Designing a minibinder against an HPr family phosphocarrier protein

The target is an HPr family phosphocarrier protein from Oscillospiraceae, or possibly one domain of it.

Target sequence: MYSTNIAISGIEKARAFVALTAKYPQIKITLNHNEYSIDAHSIIGILSLDLSKPIYLEAESDDMDAFIEELKPFTV

The site is largely helical, with the target's hydrophobic Ile11, Val18, Ile43, Ile44 and Leu47 alongside its more polar Arg15, Tyr36, Ser48 and Asp50. A 71-residue minibinder meets it with helices 1 and 3.

Starting binder: SKEEMEDLLFEIVDAFQQEARKGPKRDPQDIKREVFERYLGGLPDTPAVRDLRRQANEVIERIIARIRANQ

Structure prediction before any mutation:
Amino acid sequence: MYSTNIAISGIEKARAFVALTAKYPQIKITLNHNEYSIDAHSIIGILSLDLSKPIYLEAESDDMDAFIEELKPFTV
Amino acid sequence: SKEEMEDLLFEIVDAFQQEARKGPKRDPQDIKREVFERYLGGLPDTPAVRDLRRQANEVIERIIARIRANQ
Repeated sequence: MYSTNIAISGIEKARAFVALTAKYPQIKITLNHNEYSIDAHSIIGILSLDLSKPIYLEAESDDMDAFIEELKPFTV
Repeated sequence: SKEEMEDLLFEIVDAFQQEARKGPKRDPQDIKREVFERYLGGLPDTPAVRDLRRQANEVIERIIARIRANQ
């Protein structure tokens, strides 16, 4: 399991993040804020979060190296 | 196309949030109606546009619920 805090600040970052998770449909990705947890493959879920605050990302897969590298621009 | 519908979804949500930030006195449902007319009012009644409206409504209703819970 991999975990980190991310920031999705602004609509342009939200577009980029949705595109990123779409490239890795095999990775189980959960976004957590307070008591809320949503599936990061859900565009509705992502856009519904309070994106003004850091989000705790958890990812689980056998092979995540490429995803983790592409996630770095969002990592805080 | 799917990409065009997703682009519109992002624009609708962004426009809603920009208007919501301008003043605490505006009813969020009025803002939603205004944004929907602006971005969806000229589009044909196709399954893709109906799905876009459904998704935009779901996102915006979740945002409204979160805002009201925090007040």

All structures here are computed, so every effect on binding is a prediction rather than a measurement. Mutations are always in the binder.

1. True or false: Phe10 to Ile and Val59 to Thr weaken predicted binding. False; it improves, and both are kept. On helix 1, the smaller Ile10 retains target Ile11, Arg15 and Leu47 but gives up Ala14, Val18 and Ile43. On helix 3, Thr59 trades target Ile44 for Ser48, plausibly suiting its hydroxyl, while binder Arg62 picks up Ile44. Neither mutation can be credited alone.

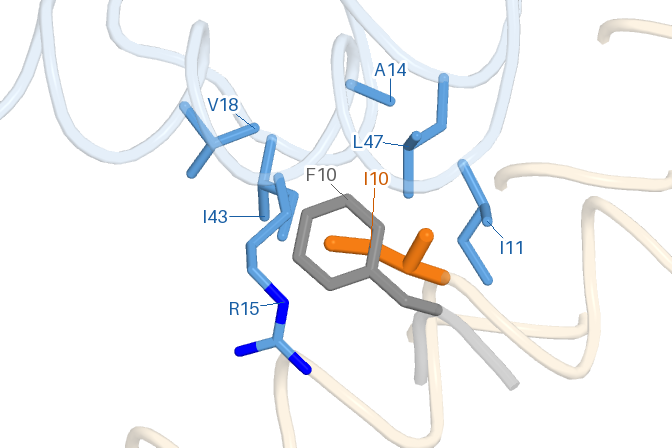
Phe10 to Ile, old side chain gray and new orange, with target Ile11, Arg15, Ile43 and Leu47 among the residues in blue. Dashes in these pictures mark polar contacts in a single prediction; the text follows the consensus of the predictions, so the two can differ.

2. Is Val13 to Phe with Ile63 to Ser a neutral change? No, it is predicted to be very detrimental. Val13 rested against target Leu47 and Ile63 against target Ser48, and the binder now has no reliable placement. Crowding by the ring or lost hydrophobic packing could be responsible.

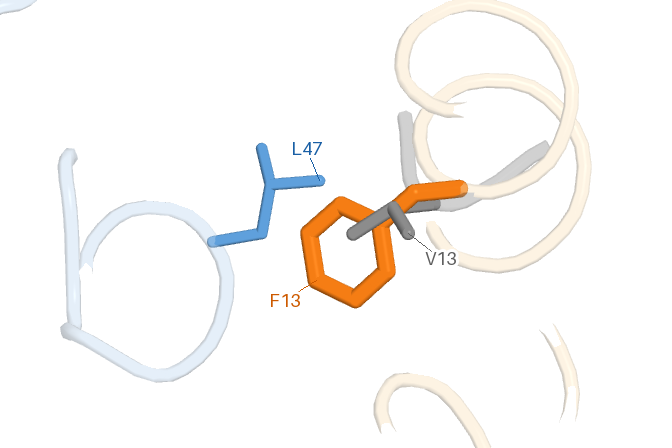
Val13 to Phe beside target Leu47.

3. Gain, loss or no change from Asp14 to Ala and Arg62 to Leu? A predicted loss. Position 14 loses a faint contact with target Ile11, and Leu62 keeps target Ser48 but not Ile44, perhaps lacking arginine's reach. A new hydrogen bond from binder Gln17 to the backbone of target Leu49 apparently cannot compensate.

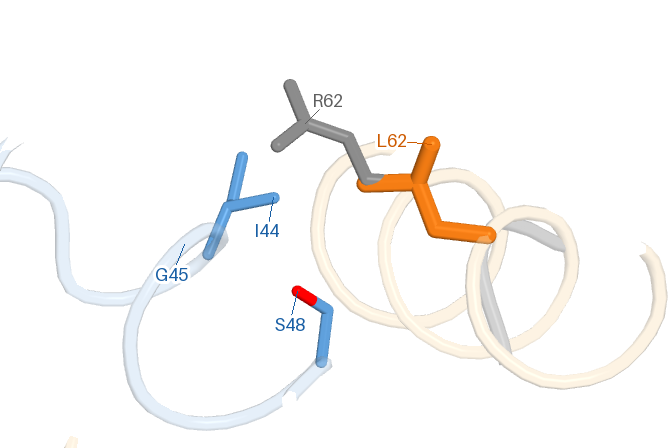
Arg62 to Leu near target Ile44, Gly45 and Ser48.

4. True or false: with Gln17 to His and Arg66 to His, predicted binding falls below that of the best design so far. True. His17 gains a hydrogen bond to the backbone of target Leu47. However, Arg66 lay against target Tyr36 and Asp50 and hydrogen-bonded to the Ser48 backbone, and the shorter histidine does none of this.

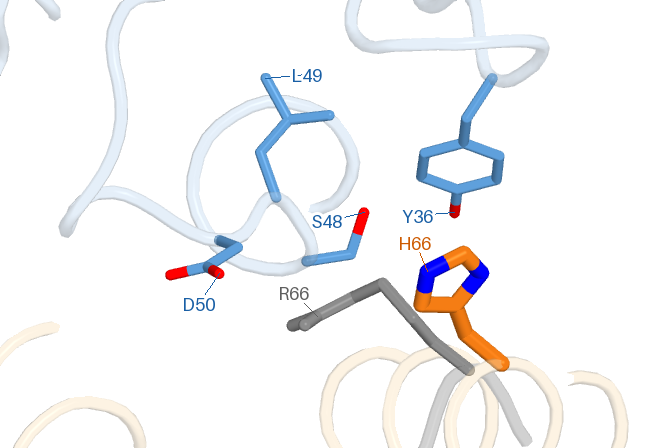
Arg66 to His near target Tyr36, Ser48 and Asp50.

5. Is Asp7 to Ala with Arg66 to His neutral for binding? No, the computed effect is detrimental. Alanine cannot form Asp7's salt bridge to target Arg15, and His66 retains only target Tyr36. Each binding helix thus loses a polar link.

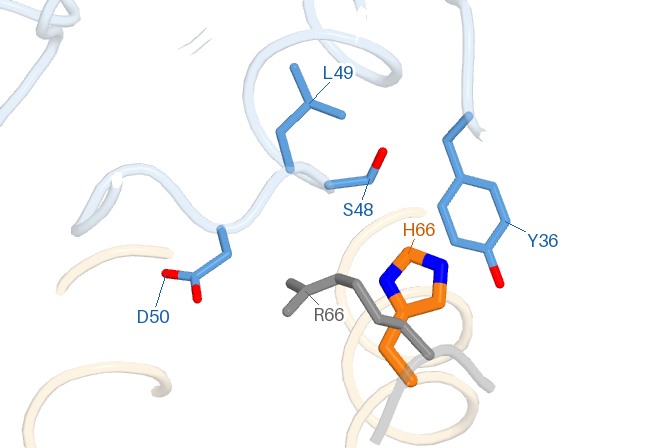
Arg66 to His with target Tyr36, Ser48, Leu49 and Asp50.

6. Gain, loss or no change from Glu6 to Arg, Leu9 to Lys, Asp14 to Ala and Thr59 to Val? A large predicted loss, with no dependable bound arrangement. Leu9 covered target Ile43 and Leu47, so a charge there is a likely culprit, though this round does not isolate it.

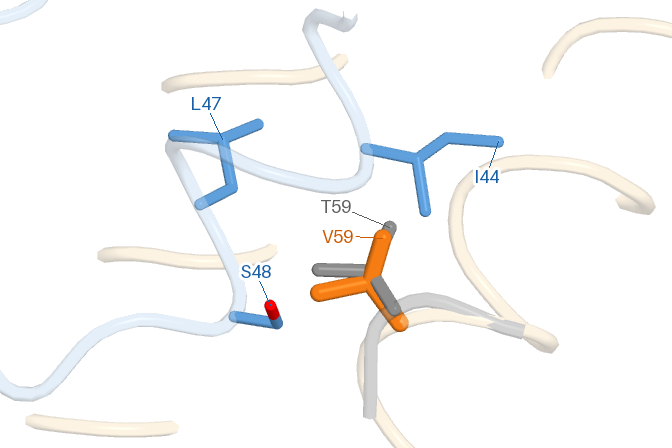
Thr59 to Val near target Ile44, Leu47 and Ser48.

7. True or false: Glu4 to Ala, Glu19 to Ala, Gly42 to Ser and Gln55 to Met weaken modelled binding. False; it strengthens, and all four carry forward. Only position 55 contacts the target, meeting its Ile44 before and after. Nonpolar methionine may suit that partner better, although the other mutations could contribute indirectly.

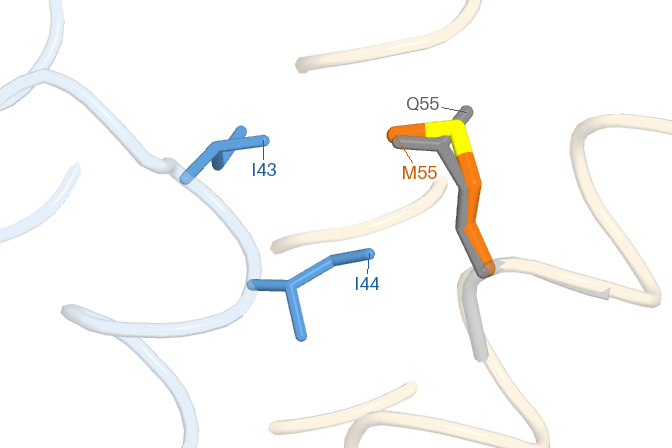
Gln55 to Met beside target Ile43 and Ile44.

8. Is Lys2 to Arg with Lys22 to Arg a neutral change? Yes, it is predicted to be about neutral, and is not kept. Both helix 1 positions stay positive, and neither has lasting contact with the target before or after.

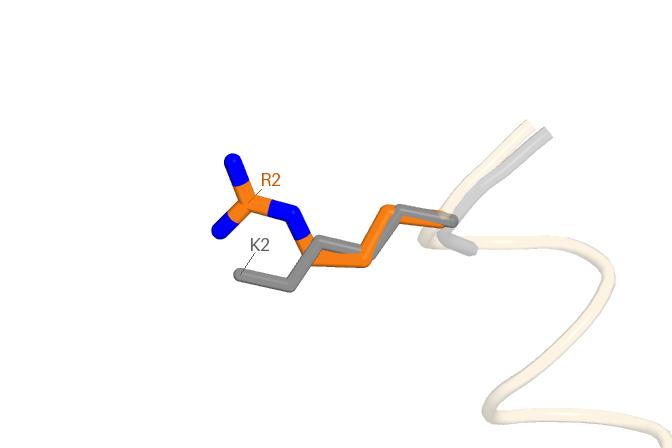
Lys2 to Arg, with no target residue close enough to draw.

9. Gain, loss or no change from Glu11 to Val and Asn57 to Asp? Essentially no predicted change, so neither is adopted. Binder position 11 loses its contact with target Ile11, which seems dispensable, while position 57 stays out of the interface.

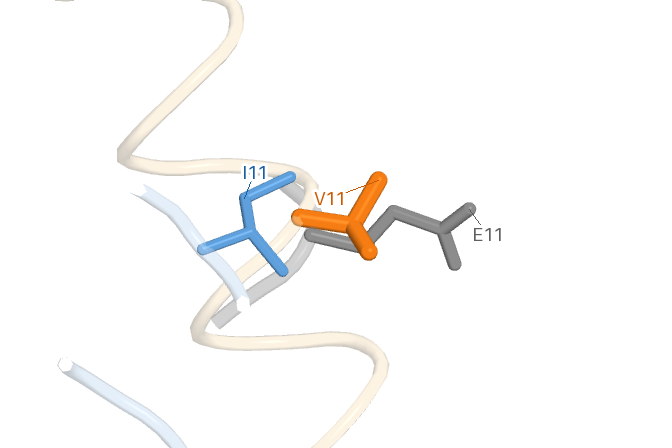
Glu11 to Val near target Ile11.

10. True or false: Asp7 to Gly, Val13 to Ile, Arg21 to Lys and Ala69 to Lys reduce expected binding. False; it is about the same, and the round 7 design stays. Ile13 still meets target Leu47, and position 21 loses only glancing contacts. Asp7's salt bridge disappears, perhaps offset by new ones from binder Glu11 to target Arg15 and binder Lys69 to target Glu35.

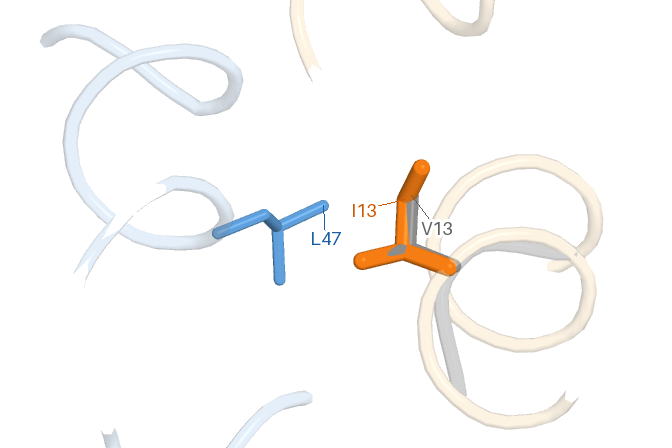
Val13 to Ile beside target Leu47.

11. Are Glu6 to Leu, Asp7 to Pro, Ile10 to Met and Arg21 to Glu together neutral? No, predicted binding suffers. Leu6 adds target Val18 and Met10 adds target Ala14, but binder positions 9 and 10, which both touched target Ile43, let go of it. Binder Val13 leaves target Leu47, and Asp7's salt bridge is gone. Proline may also distort helix 1.

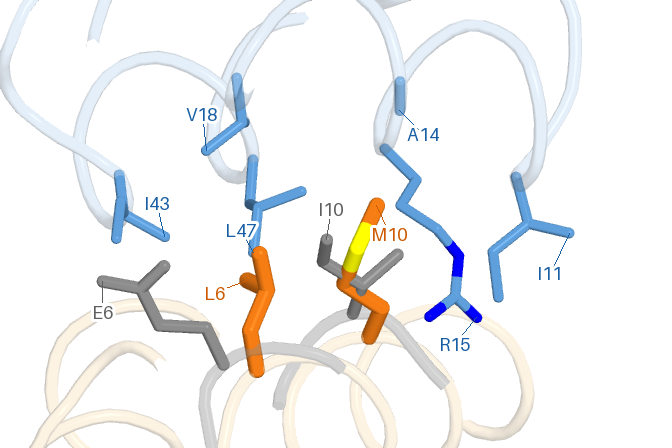
Ile10 to Met and Glu6 to Leu among target Ile11, Ala14, Arg15, Val18, Ile43 and Leu47.

12. Gain, loss or no change from Glu6 to Arg and Asp14 to Glu? A computed loss. Arg6 keeps target Ile43 and adds Val18, Glu14 still meets target Ile11, and binder Arg66 slips off target Tyr36. The contacts at the mutated positions do not readily explain the result.

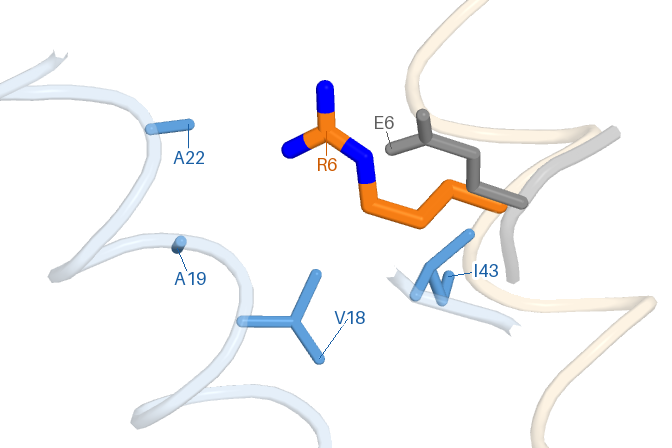
Glu6 to Arg near target Val18, Ala19, Ala22 and Ile43.

13. True or false: Arg62 to Leu and Ala69 to Ile lower predicted affinity. True. Position 69 stops grazing target Tyr36, and Leu62 again misses target Ile44. The echo of round 3 suggests that Arg62 matters, though neither round changes it alone.

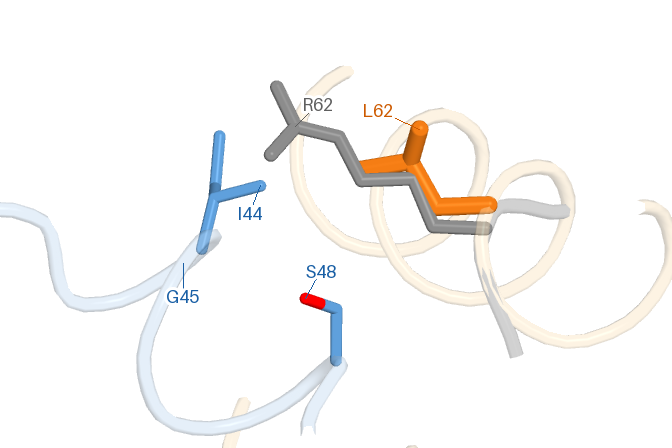
Arg62 to Leu beside target Ile44, Gly45 and Ser48.

14. Are Leu9 to Phe, Gln17 to Met, Arg62 to Lys and Arg66 to Met together neutral? No, they are predicted to be highly detrimental, and no trustworthy complex emerges. Removing both arginines around target Ser48 may be to blame, as may forcing a ring against target Ile43 and Leu47.

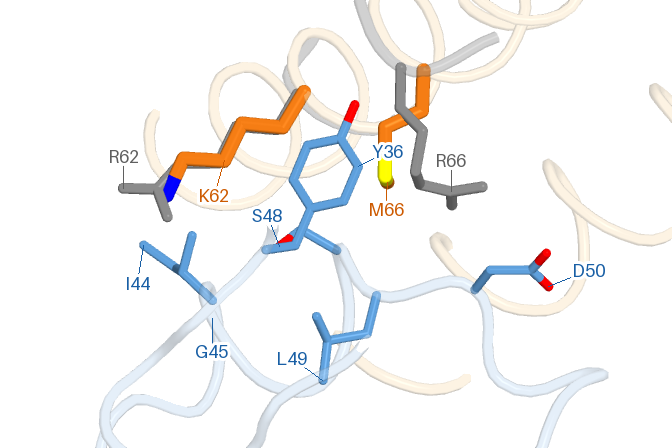
Arg66 to Met and Arg62 to Lys, overlaid on the earlier design's pose, near target Tyr36, Ile44, Ser48 and Asp50.

15. Gain, loss or no change from Ile10 to Glu and Arg21 to Asn? A large predicted loss, leaving the binder's position uncertain. Ile10 nestled among target Ile11, Arg15, Ile43 and Leu47, whereas Arg21 only skimmed the target. Burying a carboxylate in that mostly hydrophobic patch is the likelier cause.

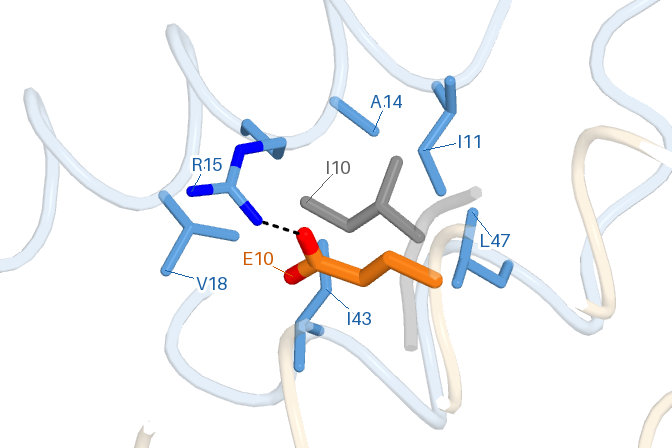
Ile10 to Glu among target Ile11, Arg15, Ile43 and Leu47.

16. True or false: with Gln17 to Asn and Gly23 to Ala, modelled binding falls below that of the best design so far. False; it improves, and both are kept. Gln17 brushed target Leu47 and Leu49, but neither new residue steadily touches the target, so contacts do not explain the gain. Ala23 might stiffen its loop.

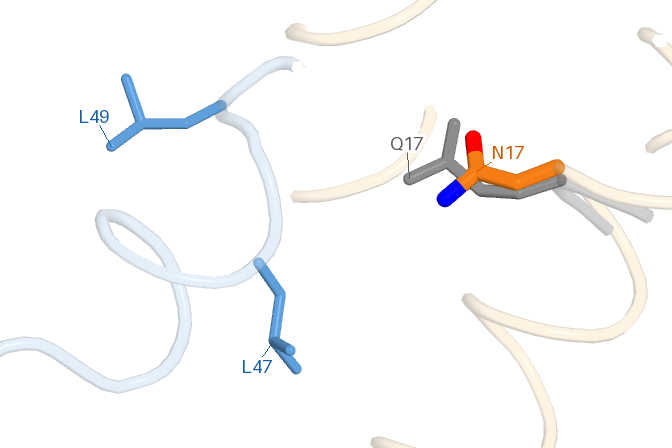
Gln17 to Asn near target Leu47 and Leu49.

17. Is Glu58 to Val with Arg66 to Leu a neutral change? No, predicted binding drops sharply. Val58 only grazes target Ile44, where Glu58 rested. Leu66 loses target Tyr36 and Asp50, and its side chain cannot hydrogen-bond to the backbone of target Ser48. Binder Thr59 also comes away from that serine.

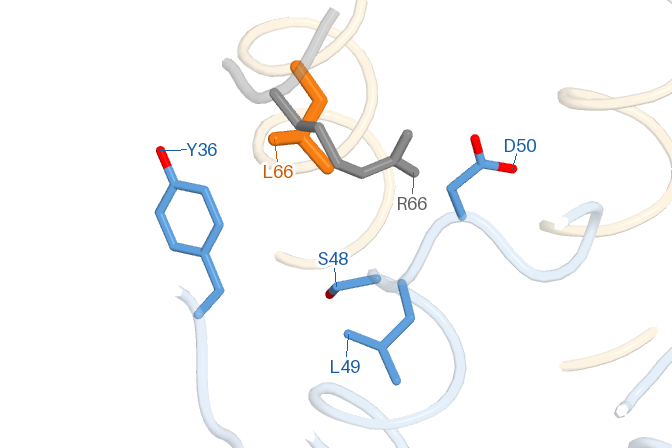
Arg66 to Leu near target Tyr36, Ser48 and Asp50.

18. Gain, loss or no change from Glu6 to Phe and Arg66 to Met? A large computed loss. Met66 holds only target Tyr36, without the backbone hydrogen bond. Phe6 adds target Arg15 and Val18, but its bulk may shift helix 1, since binder Leu9 and Ile10 lose target Ile43 and binder Asp14 loses target Ile11.

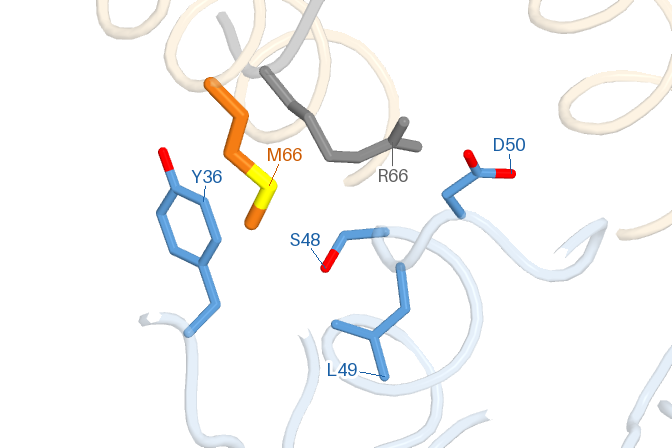
Arg66 to Met near target Tyr36, Ser48 and Asp50.

The best design overall comes from round 16 and is predicted to bind far better than the start, with a confidently modelled interface. It carries Phe10 to Ile and Val59 to Thr from round 1; Glu4 to Ala, Glu19 to Ala, Gly42 to Ser and Gln55 to Met from round 7; and Gln17 to Asn and Gly23 to Ala from round 16.

Final binder: SKEAMEDLLIEIVDAFNQAARKAPKRDPQDIKREVFERYLGSLPDTPAVRDLRRMANETIERIIARIRANQ

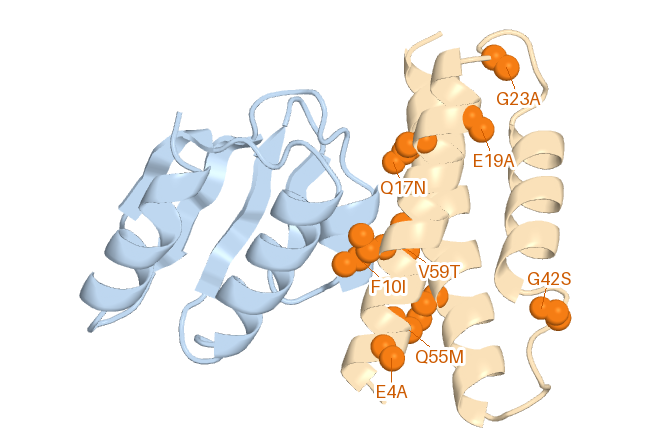
The final complex, with the target pale blue, the binder pale orange and side chains that differ from the start as orange spheres.

On binder helix 1, the predictions favor aliphatic side chains of moderate size, with Leu9, Ile10 and Val13 together covering target Ile11, Ile43 and Leu47. They also favor an acid within reach of target Arg15, supplied here by binder Asp7.

On helix 3, they favor binder Met55 and Glu58 against target Ile44, and binder Thr59 and Ile63 against target Ser48. Binder Arg62 spans those two target residues, while binder Arg66 meets target Tyr36 and Asp50 and hydrogen-bonds to the Ser48 backbone. Every variant replacing either arginine fares worse, although always alongside other mutations.

With the same caution, the predictions argue against charges at binder positions 9 and 10, aromatic rings at 6 and 13, and proline within helix 1. Extra contacts seem to be of little use when they cost the central hydrophobic packing or the backbone hydrogen bond to target Ser48.